# Shaping an antibody against a DNA ligase D 3'-phosphoesterase domain-containing protein

Target sequence: MARARFVVHEHAARRAGLHYDLRIEMDGVLKDWAFRKPPPIEPGVKRYGVQQEDHDLSWLDFEGEIKEGYGAGTMKIWDKGEYELLEMDKEKMVLRLYGSKLRGRYILLRFKDGWLFFKTGV

Starting antibody Fv: VH: EVQLLESGGGLVQPGGSLRLSCAASGFTFSSYAMSWVRQAPGKGLEWVSAISGSGGSTYYADSVKGRFTISRDNSKNTLYLQMNSLRAEDTAVYYCVKDFGDPDDYEFRFFDSWGRGTTVTVSS VL: QSVLTQPPSVSEAPGQRVTIACSGSSSLDEYFNVSWYQQLPGKAPTLLIYYNNKRPSGVSDRFSGSKSGTSASLAISGLQSEDEADYYCAAFDLKKYKFVFGGGTKVTVL

The site spans strands and loops of the target. It offers basic side chains (R36, K37, K46, R47, K92, R105, K112) alongside hydrophobic and aromatic ones (V45, Y48, I107, L109, F111, L116, F118).

Antibody residues carry the prefix VH or VL and are numbered sequentially along each chain; residues without a prefix belong to the target. Every structure and outcome here is predicted, and none rests on a binding measurement.

## Design 1

VH Y106 rests against Y48, F111 and K112 and hydrogen-bonds to K112, while VL N33 hydrogen-bonds to the G44 backbone. What do VH Y106W and VL N33D do?

Result: The predicted effect is strongly negative, and no reliable pose emerges. The larger ring may not fit, or aspartate may fail to replace asparagine as a hydrogen-bond donor.

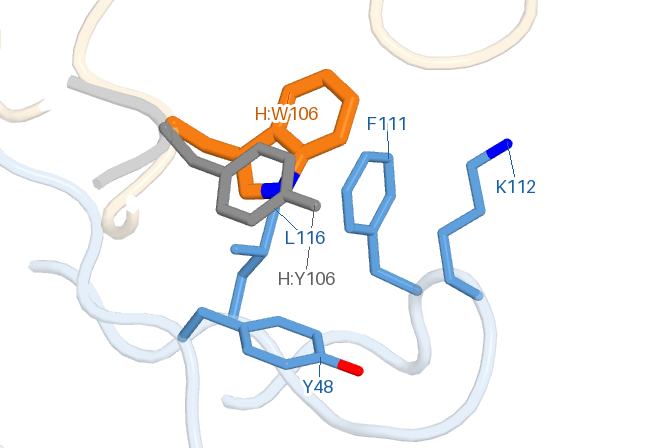
VH Y106W near Y48, F111 and K112, with the old side chain gray, the new one orange and target residues blue. In every panel, a dashed line is a polar contact in that particular model; a bond that most other predictions lack is treated as absent in the text.

## Design 2

VH P103, in CDR-H3, has no lasting target contact. What if VH P103D accompanies VH Y106F, which removes the hydroxyl from the ring beside K112?

Result: A large predicted loss. With no trustworthy pose, there are no contacts to explain it.

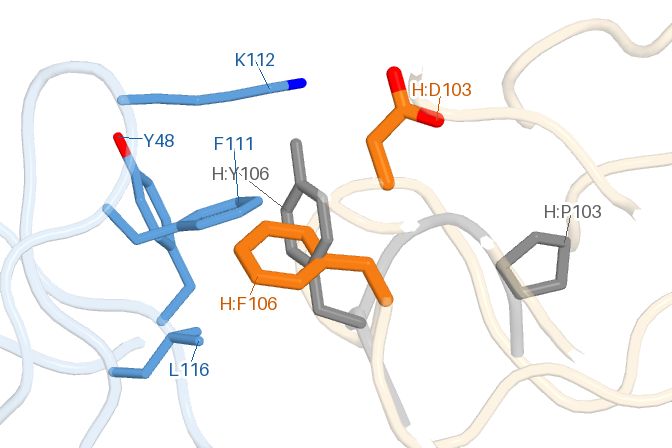
VH Y106F and VH P103D, with Y48, F111 and K112.

## Design 3

In CDR-L1, VL E30 forms a salt bridge with K92. VL Y31 hydrogen-bonds to K46 and K92 and lies against K92, I107 and F118. How do VL E30W and VL Y31T fare?

Result: The design comes out far behind in the prediction, its placement uncertain. Losing the charge pair and the ring's packing together may be responsible.

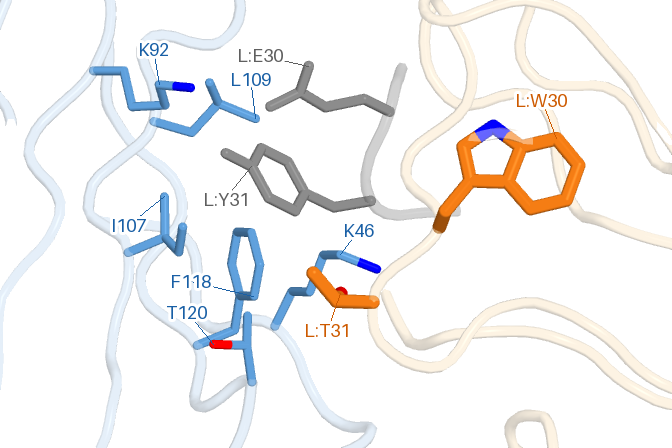
VL Y31T and VL E30W laid onto the earlier pose, near K92, I107 and F118.

## Design 4

Consider smaller changes to VL Y31, beside K92, and VL L94, which touches F111. What follows from VL Y31F and VL L94I?

Result: The modelled interface deteriorates sharply, leaving no dependable pose. The missing hydroxyl or isoleucine's different branching could be the cause.

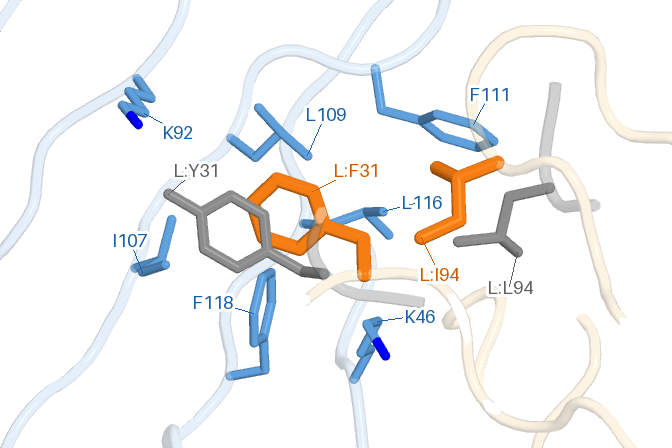
VL Y31F and VL L94I, with K92, F111 and F118.

## Design 5

VH R109 makes no stable contact, whereas VH Y106 meets Y48, F111 and K112. What happens with VH Y106F plus VH R109E?

Result: A large predicted gain, and both mutations enter the parent sequence. VH F106 keeps its packing without the hydrogen bond, VH E109 grazes K46, and VL Y97 now meets F111. Reversing a positive charge plausibly suits this basic site, though neither mutation is tested alone.

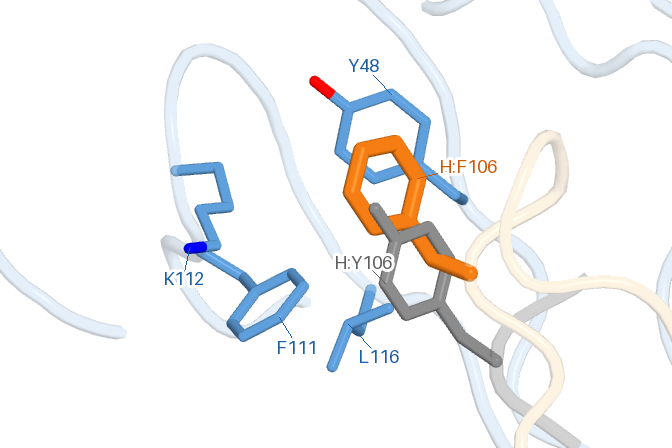
VH Y106F beside Y48, F111, K112 and L116.

## Design 6

VL Y31 still bonds to K46 and K92 and now covers I107, F118 and T120; VL F32 just brushes K46. What about VL Y31A with VL F32N?

Result: The predicted effect is negative. VL A31 retains only its backbone bond to K46 and contact with F118, and VL N32 has no steady partner. VL E30 gains R105 and I107, apparently too little compensation.

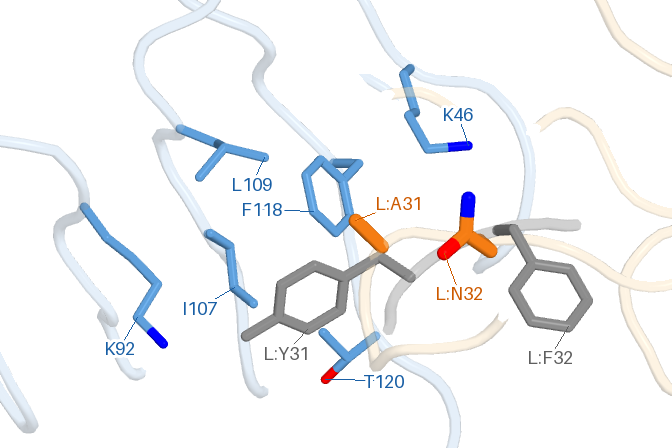
VL Y31A and VL F32N near K46, K92 and F118.

## Design 7

VH D105 forms salt bridges with R36 and K37, and VL Y51 lies against G44 and V45. Where do VH D105E and VL Y51T lead?

Result: The pair comes out behind in the prediction. VH E105 holds only R36, VL T51 loses contact, and the bridge from VL E30 to K92 disappears. Lost packing and lost charge pairs may both contribute.

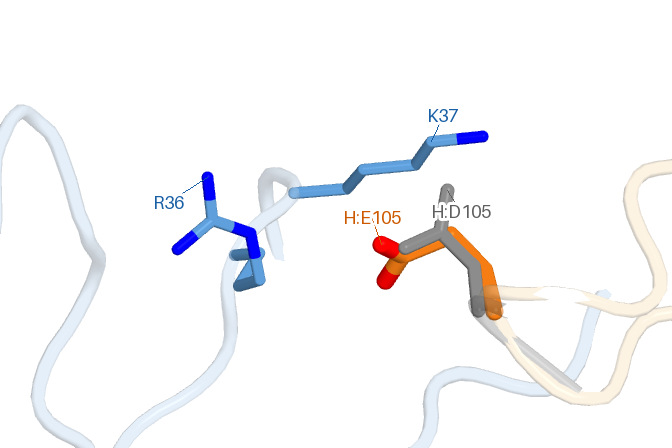
VH D105E with R36 and K37.

## Design 8

Return to VL Y31, over I107 and F118, and VL F32, at the edge of K46. What do VL Y31M and VL F32G bring?

Result: A large predicted loss, without a credible pose. Removing both rings while adding a flexible glycine may unsettle CDR-L1.

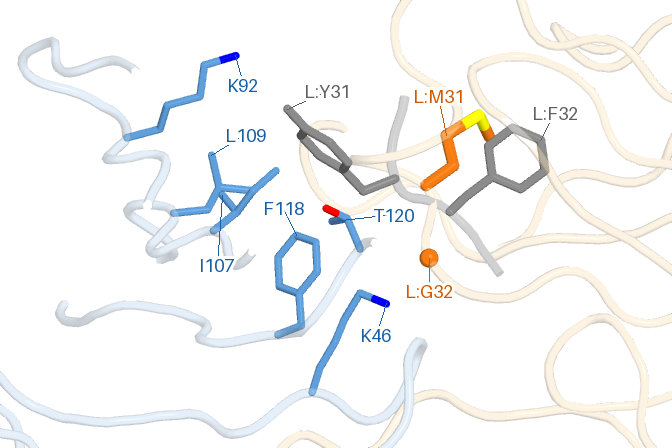
VL Y31M and VL F32G beside K46, I107 and F118.

## Design 9

VH D105 pairs with R36 and K37, while VL L94 contacts F111 and L116. How does VH D105E behave alongside VL L94I?

Result: The prediction is essentially unchanged, and the parent sequence stays. VH E105 only skims its neighbours, and VL I94 keeps F111. This hints that VL Y51T and VL Y31F drive the losses in designs 7 and 4, although design 4 has a different parent sequence.

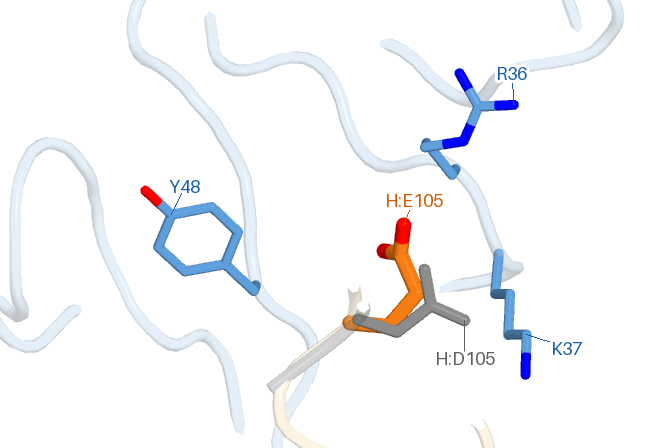
VH D105E near R36, K37 and Y48.

## Design 10

Suppose VH D105G removes the acid facing R36 and K37, while VL Y31W enlarges the ring on I107 and F118. What would you expect?

Result: The predicted effect is strongly negative, and the antibody cannot be placed with confidence. Lost charge, a looser loop or crowding by tryptophan could each matter.

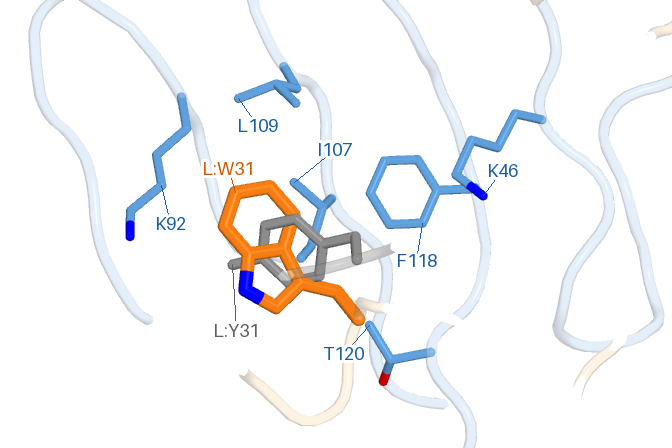
VL Y31W among K92, I107 and F118.

## Design 11

VH E107 forms salt bridges with K37 and R47, and VH E109 lightly touches K46. What comes of VH E107D and VH E109W?

Result: This design falls far behind in the prediction and finds no convincing pose. The shorter acid may not reach its partners, and tryptophan trades a negative charge for bulk.

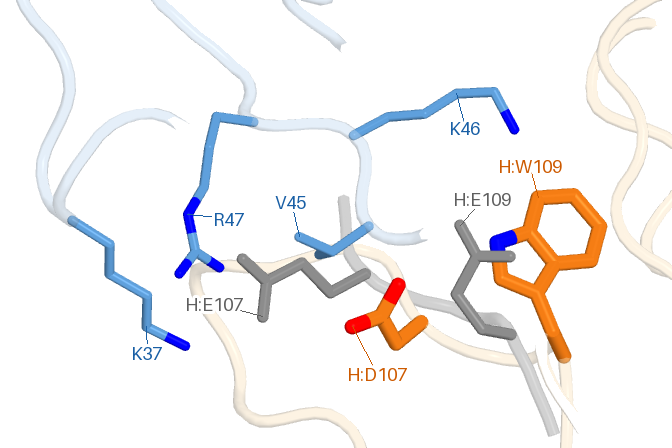
VH E107D and VH E109W laid onto the earlier pose, near K37, K46 and R47.

## Design 12

Glutamine resembles glutamate but is neutral. With VH E107 paired to K37 and R47, and VL E30 to K92, what do VH E107Q and VL E30Q change?

Result: The modelled interface deteriorates greatly. Those salt bridges vanish: VH Q107 instead contacts K46 and bonds to its backbone, while VL Q30 hardly reaches K92. Charge appears to matter at one or both positions.

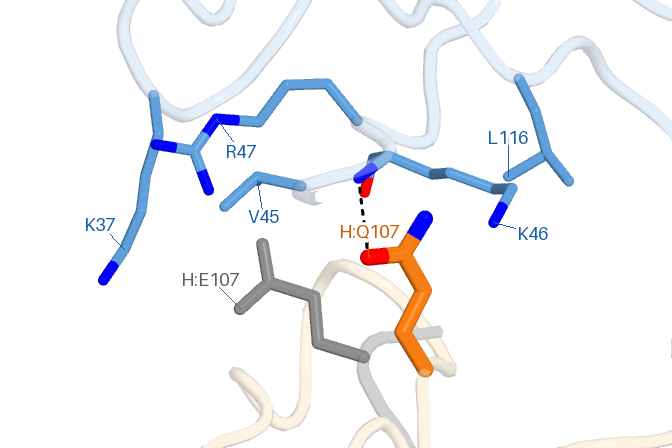
VH E107Q with K37, K46 and R47.

## Design 13

Neither VH P103 nor VH D104 holds a steady contact. What if VH P103D and VH D104G move the acid one place earlier?

Result: A predicted gain, and both mutations join the parent sequence. The pose shifts: VH D103 forms a salt bridge with K37, and VH G104 brushes R36 and Y48. VH D105 gains R47 and VH Y59 bonds to K112, while VH F106 leaves Y48 and VH E107 leaves K37.

Glycine may let the loop turn the acid toward K37. VH P103D also appears in design 2, so its value seems to depend on the surrounding loop.

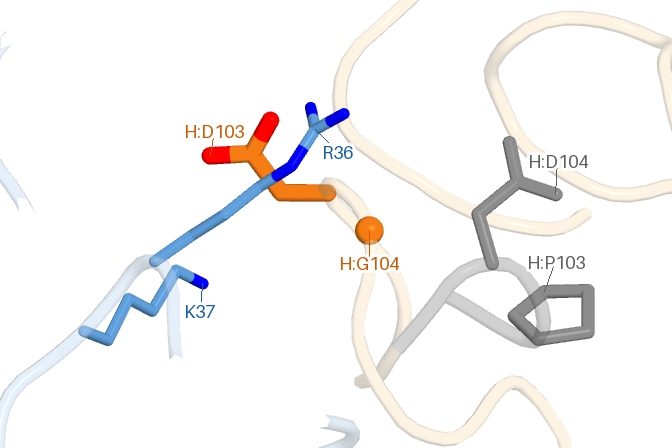
VH P103D and VH D104G near R36 and K37, with the old binder laid onto the new pose.

## Design 14

VH F106 now sits against K46, F111 and L116, and VL F32 against K46, L109 and L116. How do VH F106G and VL F32L compare?

Result: A large predicted loss. VH G106 makes only glancing contacts and VL L32 no steady ones, while K37 trades its bridges with VH D103 and VH D105 for one with VH D102. The rings probably supply packing that the smaller residues cannot.

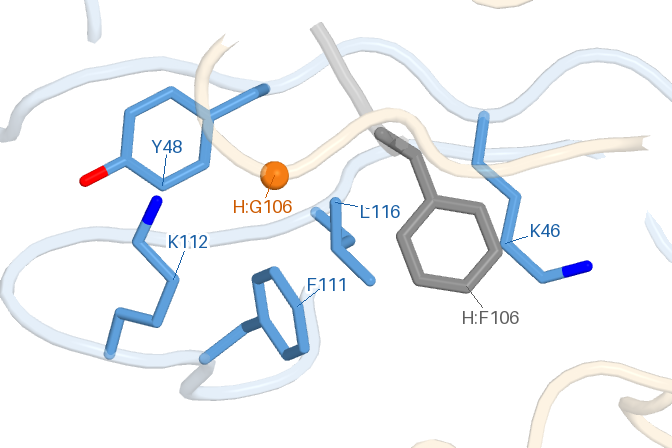
VH F106G beside K46, F111 and L116.

## Design 15

VH G104 skims R36 and Y48, and VH E107 now pairs with K112. What is the effect of VH G104R with VH E107W?

Result: The design comes out far behind in the prediction. VH R104 rests on R36, VH W107 has no stable partner, and K37 again switches to VH D102. Adding a base while removing an acid likely clashes with the site's positive charge.

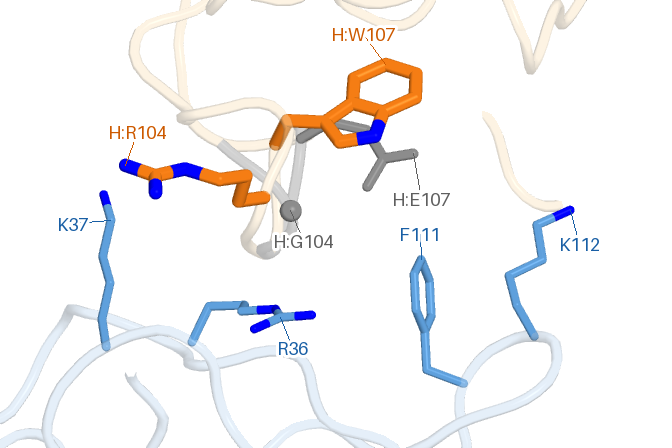
VH G104R and VH E107W, with R36, K37 and K112.

## Design 16

VH D102 scarcely reaches K37. VL Y31 bonds to K46 and K92 and lies against K92, I107, L109 and F118. Where do VH D102S and VL Y31S land?

Result: They come out about level in the prediction, and the parent sequence is kept. VH S102 hydrogen-bonds to K37, while VL S31 retains K46 and F118. VH G104 gains a backbone bond with Y48 and VH D105 adds packing, but VH D103 loses K37 and VH Y59 loses K112. Rearrangement of CDR-H3 may offset the missing ring.

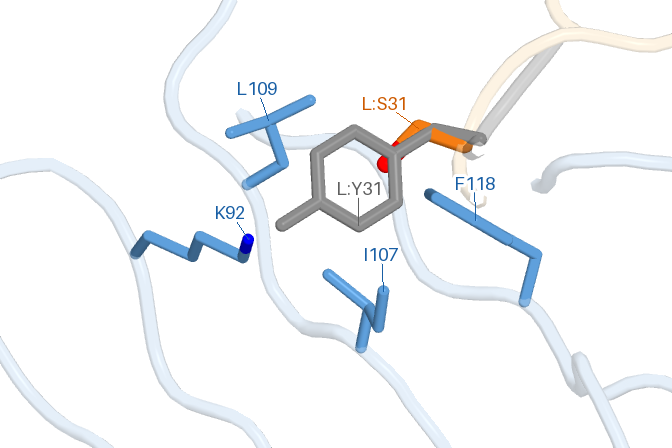
VL Y31S near K92, I107, L109 and F118.

## What this target wants

Design 13 is the best overall, far ahead of the start in the prediction and with a confidently modelled interface. It carries VH P103D, VH D104G, VH Y106F and VH R109E.

Final sequence: VH: EVQLLESGGGLVQPGGSLRLSCAASGFTFSSYAMSWVRQAPGKGLEWVSAISGSGGSTYYADSVKGRFTISRDNSKNTLYLQMNSLRAEDTAVYYCVKDFGDDGDFEFEFFDSWGRGTTVTVSS VL: QSVLTQPPSVSEAPGQRVTIACSGSSSLDEYFNVSWYQQLPGKAPTLLIYYNNKRPSGVSDRFSGSKSGTSASLAISGLQSEDEADYYCAAFDLKKYKFVFGGGTKVTVL

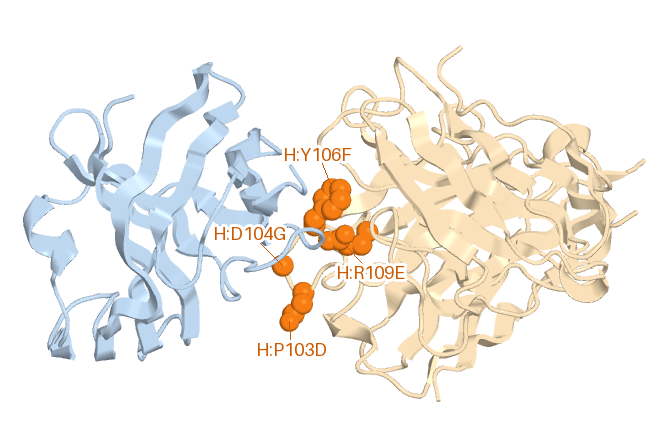
The final complex, with the target pale blue, the binder pale orange and side chains that differ from the start as orange spheres.

The predictions favor an acidic CDR-H3 facing the basic residues. VH D103 pairs with K37, VH D105 with K37 and R47, and VH E107 with K112, while VH E109 bonds to the K46 backbone. The flexibility of VH G104 may help arrange them.

They also favor rings and other nonpolar side chains over the hydrophobic patch. VH F106, VL F92, VL L94 and VL Y97 gather around F111, VL F32 covers L109 and L116, and VL Y51 covers G44 and V45, beside the hydrogen bond from VL N33. VL Y31 combines packing with a bond to K92; of its replacements, only serine, paired with VH D102S, holds level.

The predictions argue against neutralizing the salt-bridging acids, adding positive charge to CDR-H3, stripping several rings at once, or introducing tryptophan at the positions tried. Because the mutations come in pairs, these lessons are firmer for combinations than for any single residue.